Substitutions in a minibinder against a SiaC family protein

One leucine stands out on the target, a bacterial SiaC family regulatory phosphoprotein domain-containing protein: side chains from both the second and third helices of a 76-residue minibinder gather around it.

Target sequence: MERLLIGASQKIPLVHMDADKGVIELKGRSTPEDTDKLFGPIIKWVEAYVNEAKPLTIVNFHFEYFNSSSTKALMRLINKMVALEKKDSYEIEINWLYFDEDMLEYGQDFEELSGLTFNFIESDYSNINFDLESY

Starting binder sequence: SAEEERILRELGARLDKFNDAQHKAMAAALAGLYLVLAALGDPRAIDFYENVVQLYFKKRAESRQRQRQQQRQQQQ

Modelled complex:
Amino acid sequence: MERLLIGASQKIPLVHMDADKGVIELKGRSTPEDTDKLFGPIIKWVEAYVNEAKPLTIVNFHFEYFNSSSTKALMRLINKMVALEKKDSYEIEINWLYFDEDMLEYGQDFEELSGLTFNFIESDYSNINFDLESY
Amino acid sequence: SAEEERILRELGARLDKFNDAQHKAMAAALAGLYLVLAALGDPRAIDFYENVVQLYFKKRAESRQRQRQQQRQQQQ
Repeated sequence: MERLLIGASQKIPLVHMDADKGVIELKGRSTPEDTDKLFGPIIKWVEAYVNEAKPLTIVNFHFEYFNSSSTKALMRLINKMVALEKKDSYEIEINWLYFDEDMLEYGQDFEELSGLTFNFIESDYSNINFDLESY
Repeated sequence: SAEEERILRELGARLDKFNDAQHKAMAAALAGLYLVLAALGDPRAIDFYENVVQLYFKKRAESRQRQRQQQRQQQQ
């Protein structure tokens, strides 16, 4: 499958999804004016990836902030990853990076609601590389 | 639908009164509900579930904000 790469802005997170490496990454801010336009392709990509998944998939979430509509879309996305964990011989590692207590608690809520296990990693958000050319 | 909107309003009013333990119990119940809905495969039921989850996140965030504000008032 072709990778999905979207550059970050004030309203759109950086999205990097690479089936060859088994990597799914969203980082930055998610306050899109049209949530389905952003998350529709992301969710469809994951649905297709589940059929061709690598033995290990690494998922990195590193949000500064996301709005309520993004919360609904993220729950839908994360629930699609539940199907991947339930396949024989596949493993999913979910890293939830946070810089404050609010973001940690959102990650804990998603973990509990999904039944998946997250790795919570405190991170200095100011050091995130948003340079699209490095991908 | 109008009935789903009414249910969400009533649930929101009840969630406004939940403490931390009640919120965690609700999240666990929602996780179990998702497993049943996914097995049944009814897209309208799953869409409504996602609206309930969105409401849960909103009310949970509001509850945390109230707790932090109360802590600040107690320190004065």

That leucine is target L113. The helical site also offers nonpolar M75 and F110, polar S68 and N79, basic K72 and R76, and a run of acidic residues from E101 to E112. All structures and outcomes here are computed rather than measured, so real binding may differ.

1. Is G12→A tolerated without loss of affinity? Prediction: yes, and affinity even improves on the starting design. Binder position 12, in helix 1, makes no lasting target contact with either residue, although binder Y49 gains a hydrogen bond to target N79. Alanine favors a helix more than glycine does, so the benefit may come from a steadier fold. This variant becomes the running best.

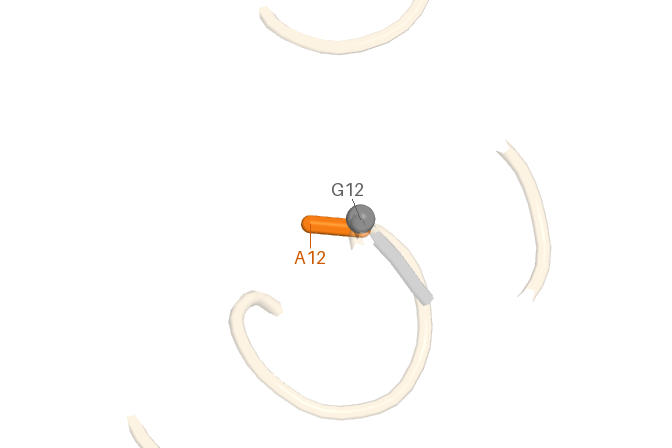
G12→A, with no target residue near enough to draw; close-ups show the old side chain in gray, the new in orange and target residues in blue. In every panel, a dashed line is a polar contact in that particular model; a bond that most other predictions lack is treated as absent in the text.

2. Would ordering Q54→E with F57→L give me a better binder than I have now? Prediction: yes, a better binder. In helix 3, binder E54 still hydrogen-bonds to target S68 and rests against K72, but its backbone partner shifts from S68 to S69. Binder L57 keeps phenylalanine's contacts with target D109, F110 and L113 while giving up T71 and Y106. The hydrogen bond from binder Y49 disappears. This variant alone cannot divide the credit, and both substitutions are carried forward.

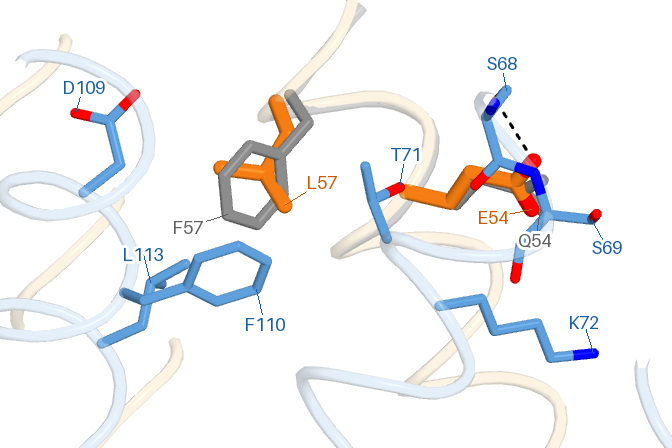
Q54→E and F57→L, with target S68, S69, K72, D109, F110 and L113.

3. If Y34→Q and A61→M were made, would you call the result a stronger or weaker binder? Prediction: neither; it is comparable to before. Binder Q34, in helix 2, lies against target N79 as tyrosine does. In helix 3, binder M61 reaches target D102 and Y106, where alanine only grazes Y106. The added contact brings no net gain, and the running best stands.

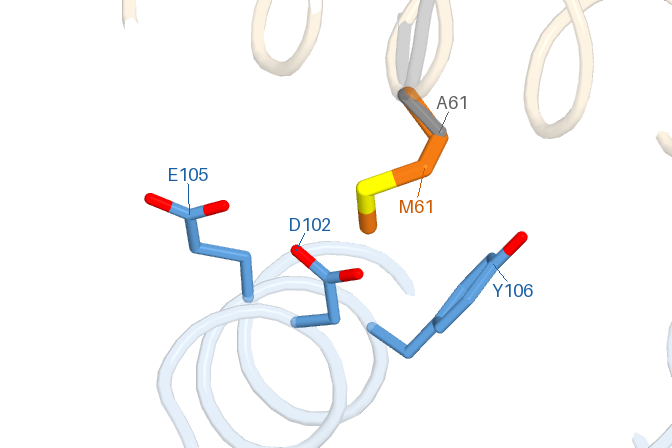
A61→M, with target D102, E105 and Y106.

4. True or false: R14→M would cost the binder some of its binding to the target. Prediction: false; binding is retained at about the same level. Neither arginine nor methionine at this helix 1 position engages the target, which probably explains why the charge matters little. The substitution is not kept.

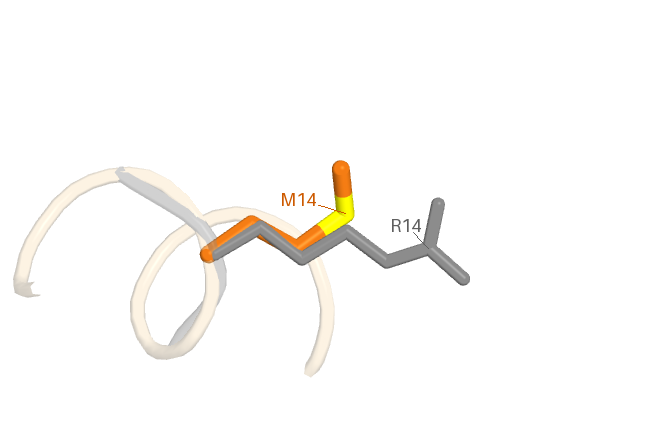
R14→M, with no target residue near enough to draw.

5. Is L30→M with E54→T tolerated without loss of affinity? Prediction: no, much affinity is lost. Binder M30, in helix 2, still meets target L113. Binder T54, however, only brushes target S68 and K72 and lacks glutamate's hydrogen bonds to S68 and S69. Threonine may be too short to reach, though methionine could share the blame. Neither is kept.

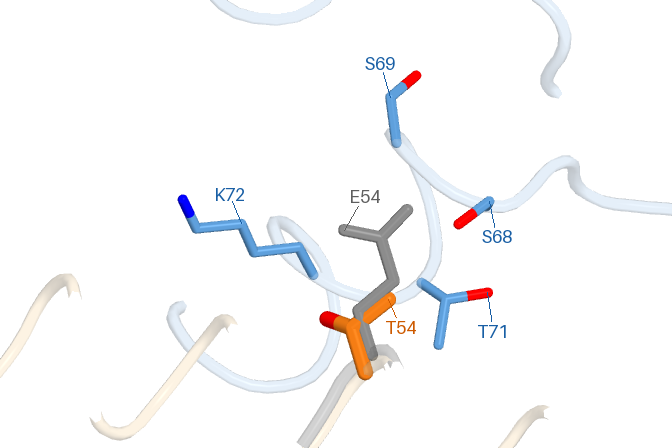
E54→T, with target S68, S69, T71 and K72.

6. Would ordering A27→W give me a better binder than I have now? Prediction: no, a far worse binder. Binder A27, in helix 2, sits against target E112 and L113. Tryptophan adds contact with target D109 and a hydrogen bond to E112, but binder L30 and L57 both lose target L113, and binder E54 loses target K72. The bulky ring seems to wedge the surrounding interface apart, so alanine stays.

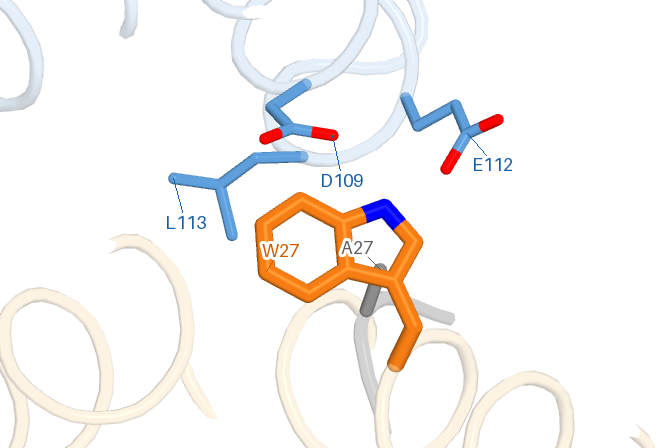
A27→W, with target D109, E112 and L113.

7. Would Y34→Q with E50→D make a stronger or weaker binder? Prediction: weaker. Binder Q34 keeps target N79, while binder D50, in helix 3, keeps target K72 and R76 and even forms a salt bridge with R76. These contacts do not explain the loss. Since Y34→Q is tolerated in variant 3, suspicion falls on aspartate, which generally suits helices less well than glutamate. The running best is unchanged.

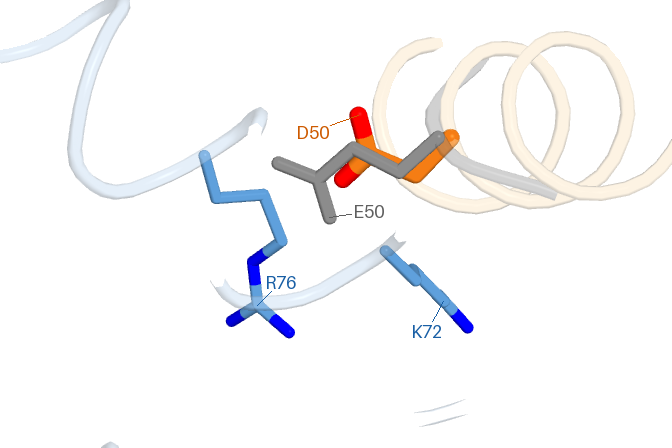
E50→D, with target K72 and R76.

8. True or false: L35→H, E50→D, N51→A and L57→F together would cost some binding. Prediction: true, a great deal is lost. Target K72 loses both its hydrogen bond with binder N51 and its salt bridge with binder D47, and binder A31 comes off target L113. In exchange, binder H35 meets target V82, binder D50 pairs with target R76, and binder F57 regains target T71 and Y106. Stripping polar partners from target K72 is one plausible cause, but no substitution is isolated. All are dropped.

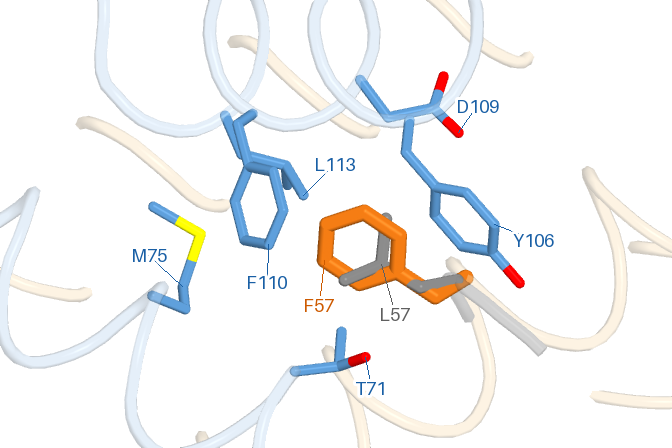
L57→F, with target T71, M75, Y106, D109, F110 and L113.

9. Is N51→Q with E54→L tolerated without loss of affinity? Prediction: no, affinity falls sharply. Binder Q51 misses the hydrogen bond that asparagine makes to target K72. Binder L54 leans on target T71, and its side chain cannot hydrogen-bond to S68 or S69. Binder L57 also loses target F110, and binder R64 its salt bridge to target E105. The missing polar links probably matter, and neither substitution is kept.

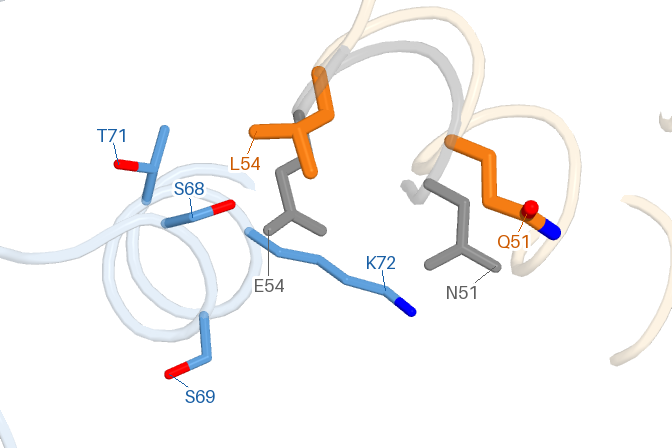
N51→Q and E54→L, with target S68, S69, T71 and K72.

10. Would ordering E54→Q give me a better binder than I have now? Prediction: no, an equivalent binder. Glutamine keeps the hydrogen bond to target S68 and the contact with K72, and bonds to the backbone of S68 instead of S69. Length and hydrogen bonding appear to count for more than charge here. This reversal also points to F57→L as the source of the gain in variant 2, perhaps because leucine fits more easily. The running best keeps E54.

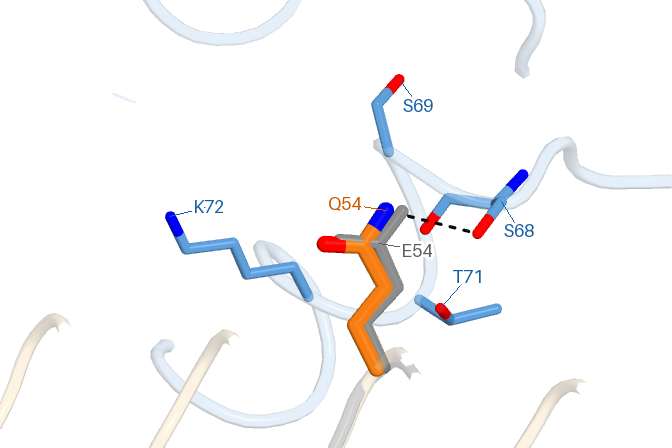
E54→Q, with target S68, S69, T71 and K72.

11. If A31→V, Y34→P, L35→I and R64→E were made, would the binder be stronger or weaker? Prediction: far weaker. The variant cannot be placed reliably on the target, so its contacts are unknown. In the running best, binder R64 in helix 3 forms salt bridges with target E105 and D109, which would likely repel a glutamate. Proline may also disrupt helix 2 where binder Y34 meets target N79. The whole set is discarded.

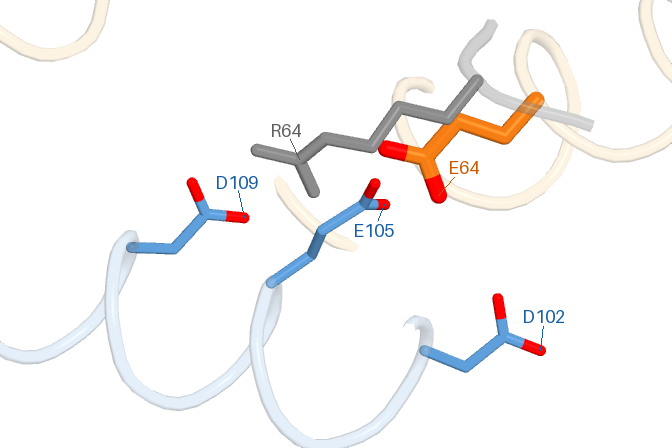
R64→E, with target D102, E105 and D109.

12. True or false: K24→E, A31→V, L57→A and R64→L together would cost some binding. Prediction: true, and the loss is large. No trustworthy bound arrangement emerges, leaving only the old contacts as clues. Binder A57 would offer little to target F110 and L113, binder L64 cannot form salt bridges, and binder E24 would put an acid near target E112. Binder V31 might also crowd target L113. None is carried forward.

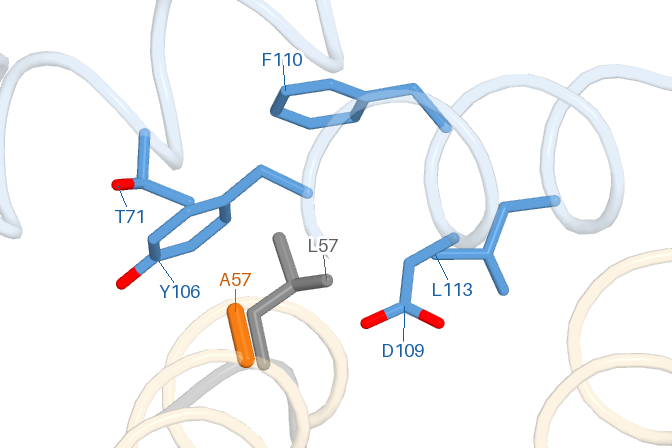
L57→A, with target T71, Y106, D109, F110 and L113.

13. Is E50→D with E54→L tolerated without loss of affinity? Prediction: no, affinity is lost. Binder D50 trades packing against target R76 for a salt bridge. Binder L54 touches target S68 and T71 without glutamate's hydrogen bonds, and binder A27 slips off target E112. As in variant 9, nonpolar contact seems a poor replacement for those bonds, though aspartate may contribute. The running best stands.

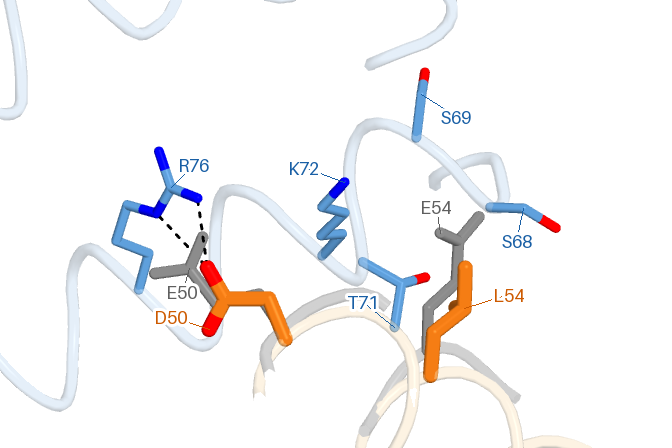
E50→D and E54→L, with target S68, S69, T71, K72 and R76.

14. Would ordering L30→F, Y49→R, Y56→R and R64→I give me a better binder? Prediction: no, a much worse one. Its position on the target is too uncertain to read contacts from. In the running best, binder L30 and Y56 both lie against target L113, where extra bulk or a charge may fit badly. Binder I64 also cannot replace arginine's salt bridges to target E105 and D109. These possible causes cannot be separated, and nothing is kept.

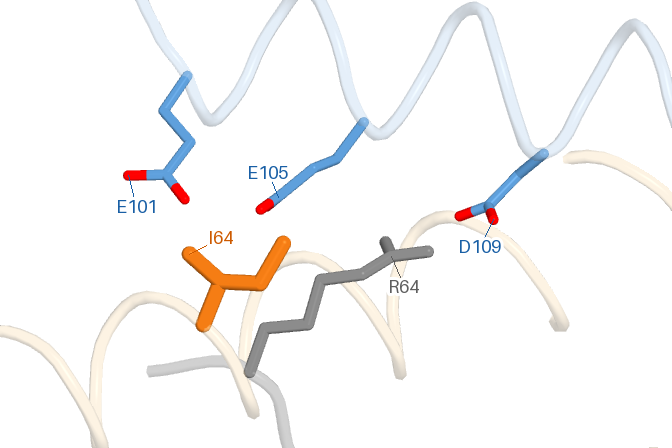
R64→I, with the variant laid onto the earlier design's pose beside target E101, E105 and D109.

15. If A21→E, L40→A, E50→F and R68→K were made, would the binder be stronger or weaker? Prediction: stronger. Binder F50 keeps target K72 and R76 and extends to M75 and N79, plausibly by laying its ring along methionine and the hydrocarbon stems of the basic side chains. Binder K68 preserves arginine's salt bridges to target E101, D102 and E105, although binder R64 loses its own to E105. Binder positions 21 and 40, in helix 2, remain outside the interface. E50→F is the likeliest contributor but is not tested alone, and all four enter the running best.

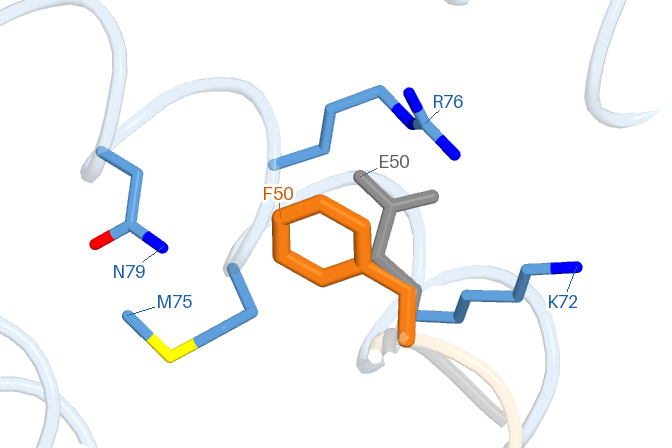
E50→F, with target K72, M75, R76 and N79.

16. True or false: N51→D would cost the binder some of its binding. Prediction: false; binding is about the same. The hydrogen bond from this helix 3 position to target K72 becomes a salt bridge. Either short polar side chain appears to serve the lysine, with no clear benefit from the charge. The running best keeps N51.

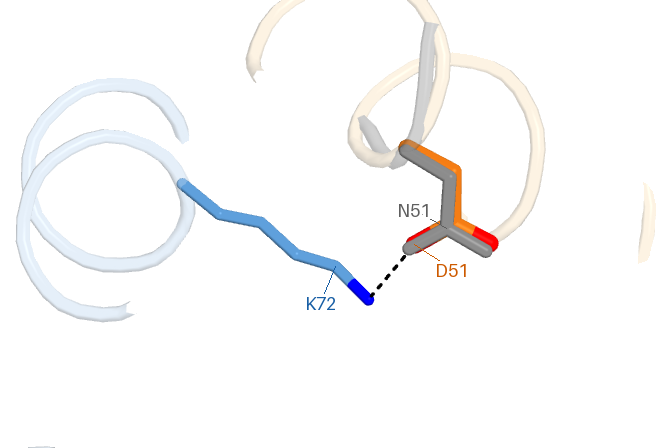
N51→D, with target K72.

17. Are A27→S, Y34→L, L35→F and Y56→D tolerated together without loss of affinity? Prediction: no, affinity drops steeply. The model finds no dependable placement for this variant. Judging from the old contacts, binder D56 would replace an aromatic ring against target L113 with a charge, near an already acidic surface. The helix 2 substitutions also alter the side chains facing target E112 and N79, so the cause stays open. All are set aside.

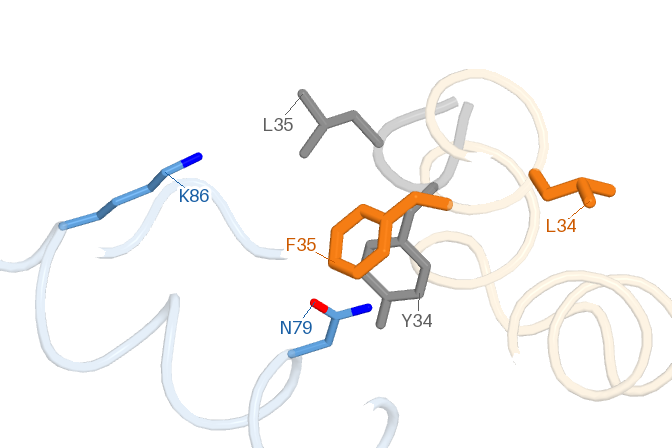
Y34→L and L35→F, with the variant laid onto the earlier design's pose beside target N79 and K86.

18. Would ordering A31→F, L35→A, F50→L and K68→R give me a better binder? Prediction: no, an equivalent binder. Binder L50 covers target K72, M75 and R76 but not N79, while binder F31 reaches beyond target L113 to S114 and G115. Binder R68 makes the same salt bridges as lysine, and binder position 35 stays clear of the target. Leucine may do much of phenylalanine's job at position 50, though gains and losses could be cancelling. The running best is unchanged.

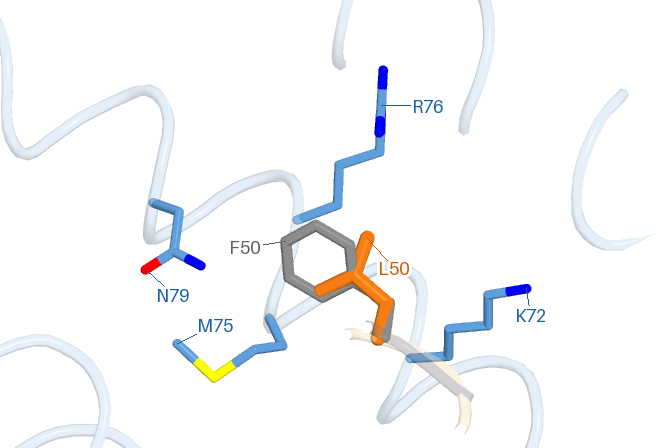
F50→L, with target K72, M75, R76 and N79.

19. Would L30→V with V53→M make a stronger or weaker binder? Prediction: much weaker. Binder V30 still touches target L113, and binder M53, in helix 3, keeps target M75 while adding L113. Elsewhere, binder E54 loses its packing against target S68, and binder R60 its salt bridge to target E112. Reshaping these nonpolar side chains may shift how the helices sit on the target. Neither substitution is kept.

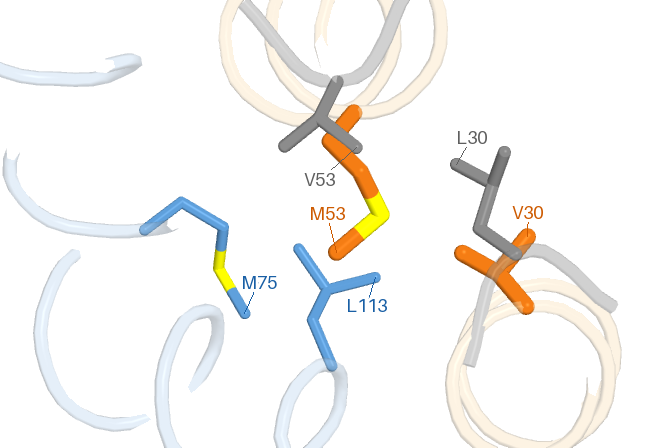
L30→V and V53→M, with target M75 and L113.

The best design overall is variant 15, which is predicted to bind far better than the start, through a confidently modelled interface. It carries G12→A, A21→E, L40→A, E50→F, Q54→E, F57→L and R68→K.

Final binder sequence: SAEEERILRELAARLDKFNDEQHKAMAAALAGLYLVLAAAGDPRAIDFYFNVVELYLKKRAESRQRQKQQQRQQQQ

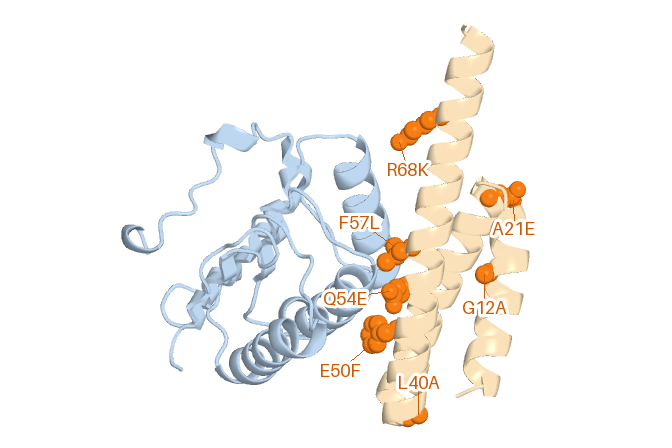
The final complex, with the target in pale blue, the binder in pale orange and side chains that differ from the start as orange spheres.

The predictions favor a closely fitted nonpolar patch, with binder L30, A31, Y56 and L57 around target L113, a small residue at binder position 27, and binder V53 against target M75. Leucine appears preferable to phenylalanine at position 57. At binder position 50, they lean toward a hydrophobic side chain, phenylalanine or perhaps leucine, spanning target K72, M75 and R76.

Around that patch, they favor matched polar partners: glutamate or glutamine at binder position 54 for target S68, binder D47 and either N51 or D51 for target K72, and basic residues at binder positions 60, 64 and 68 for the target's acidic stretch. Away from the interface, alanine does better than glycine at binder position 12.

The clearest thing to avoid is tryptophan at binder position 27, which adds contacts of its own yet greatly lowers predicted binding. On evidence from combined substitutions only, the predictions also disfavor aspartate at binder position 50, threonine or leucine at 54, a charge at 56, replacing L30 and removing R64.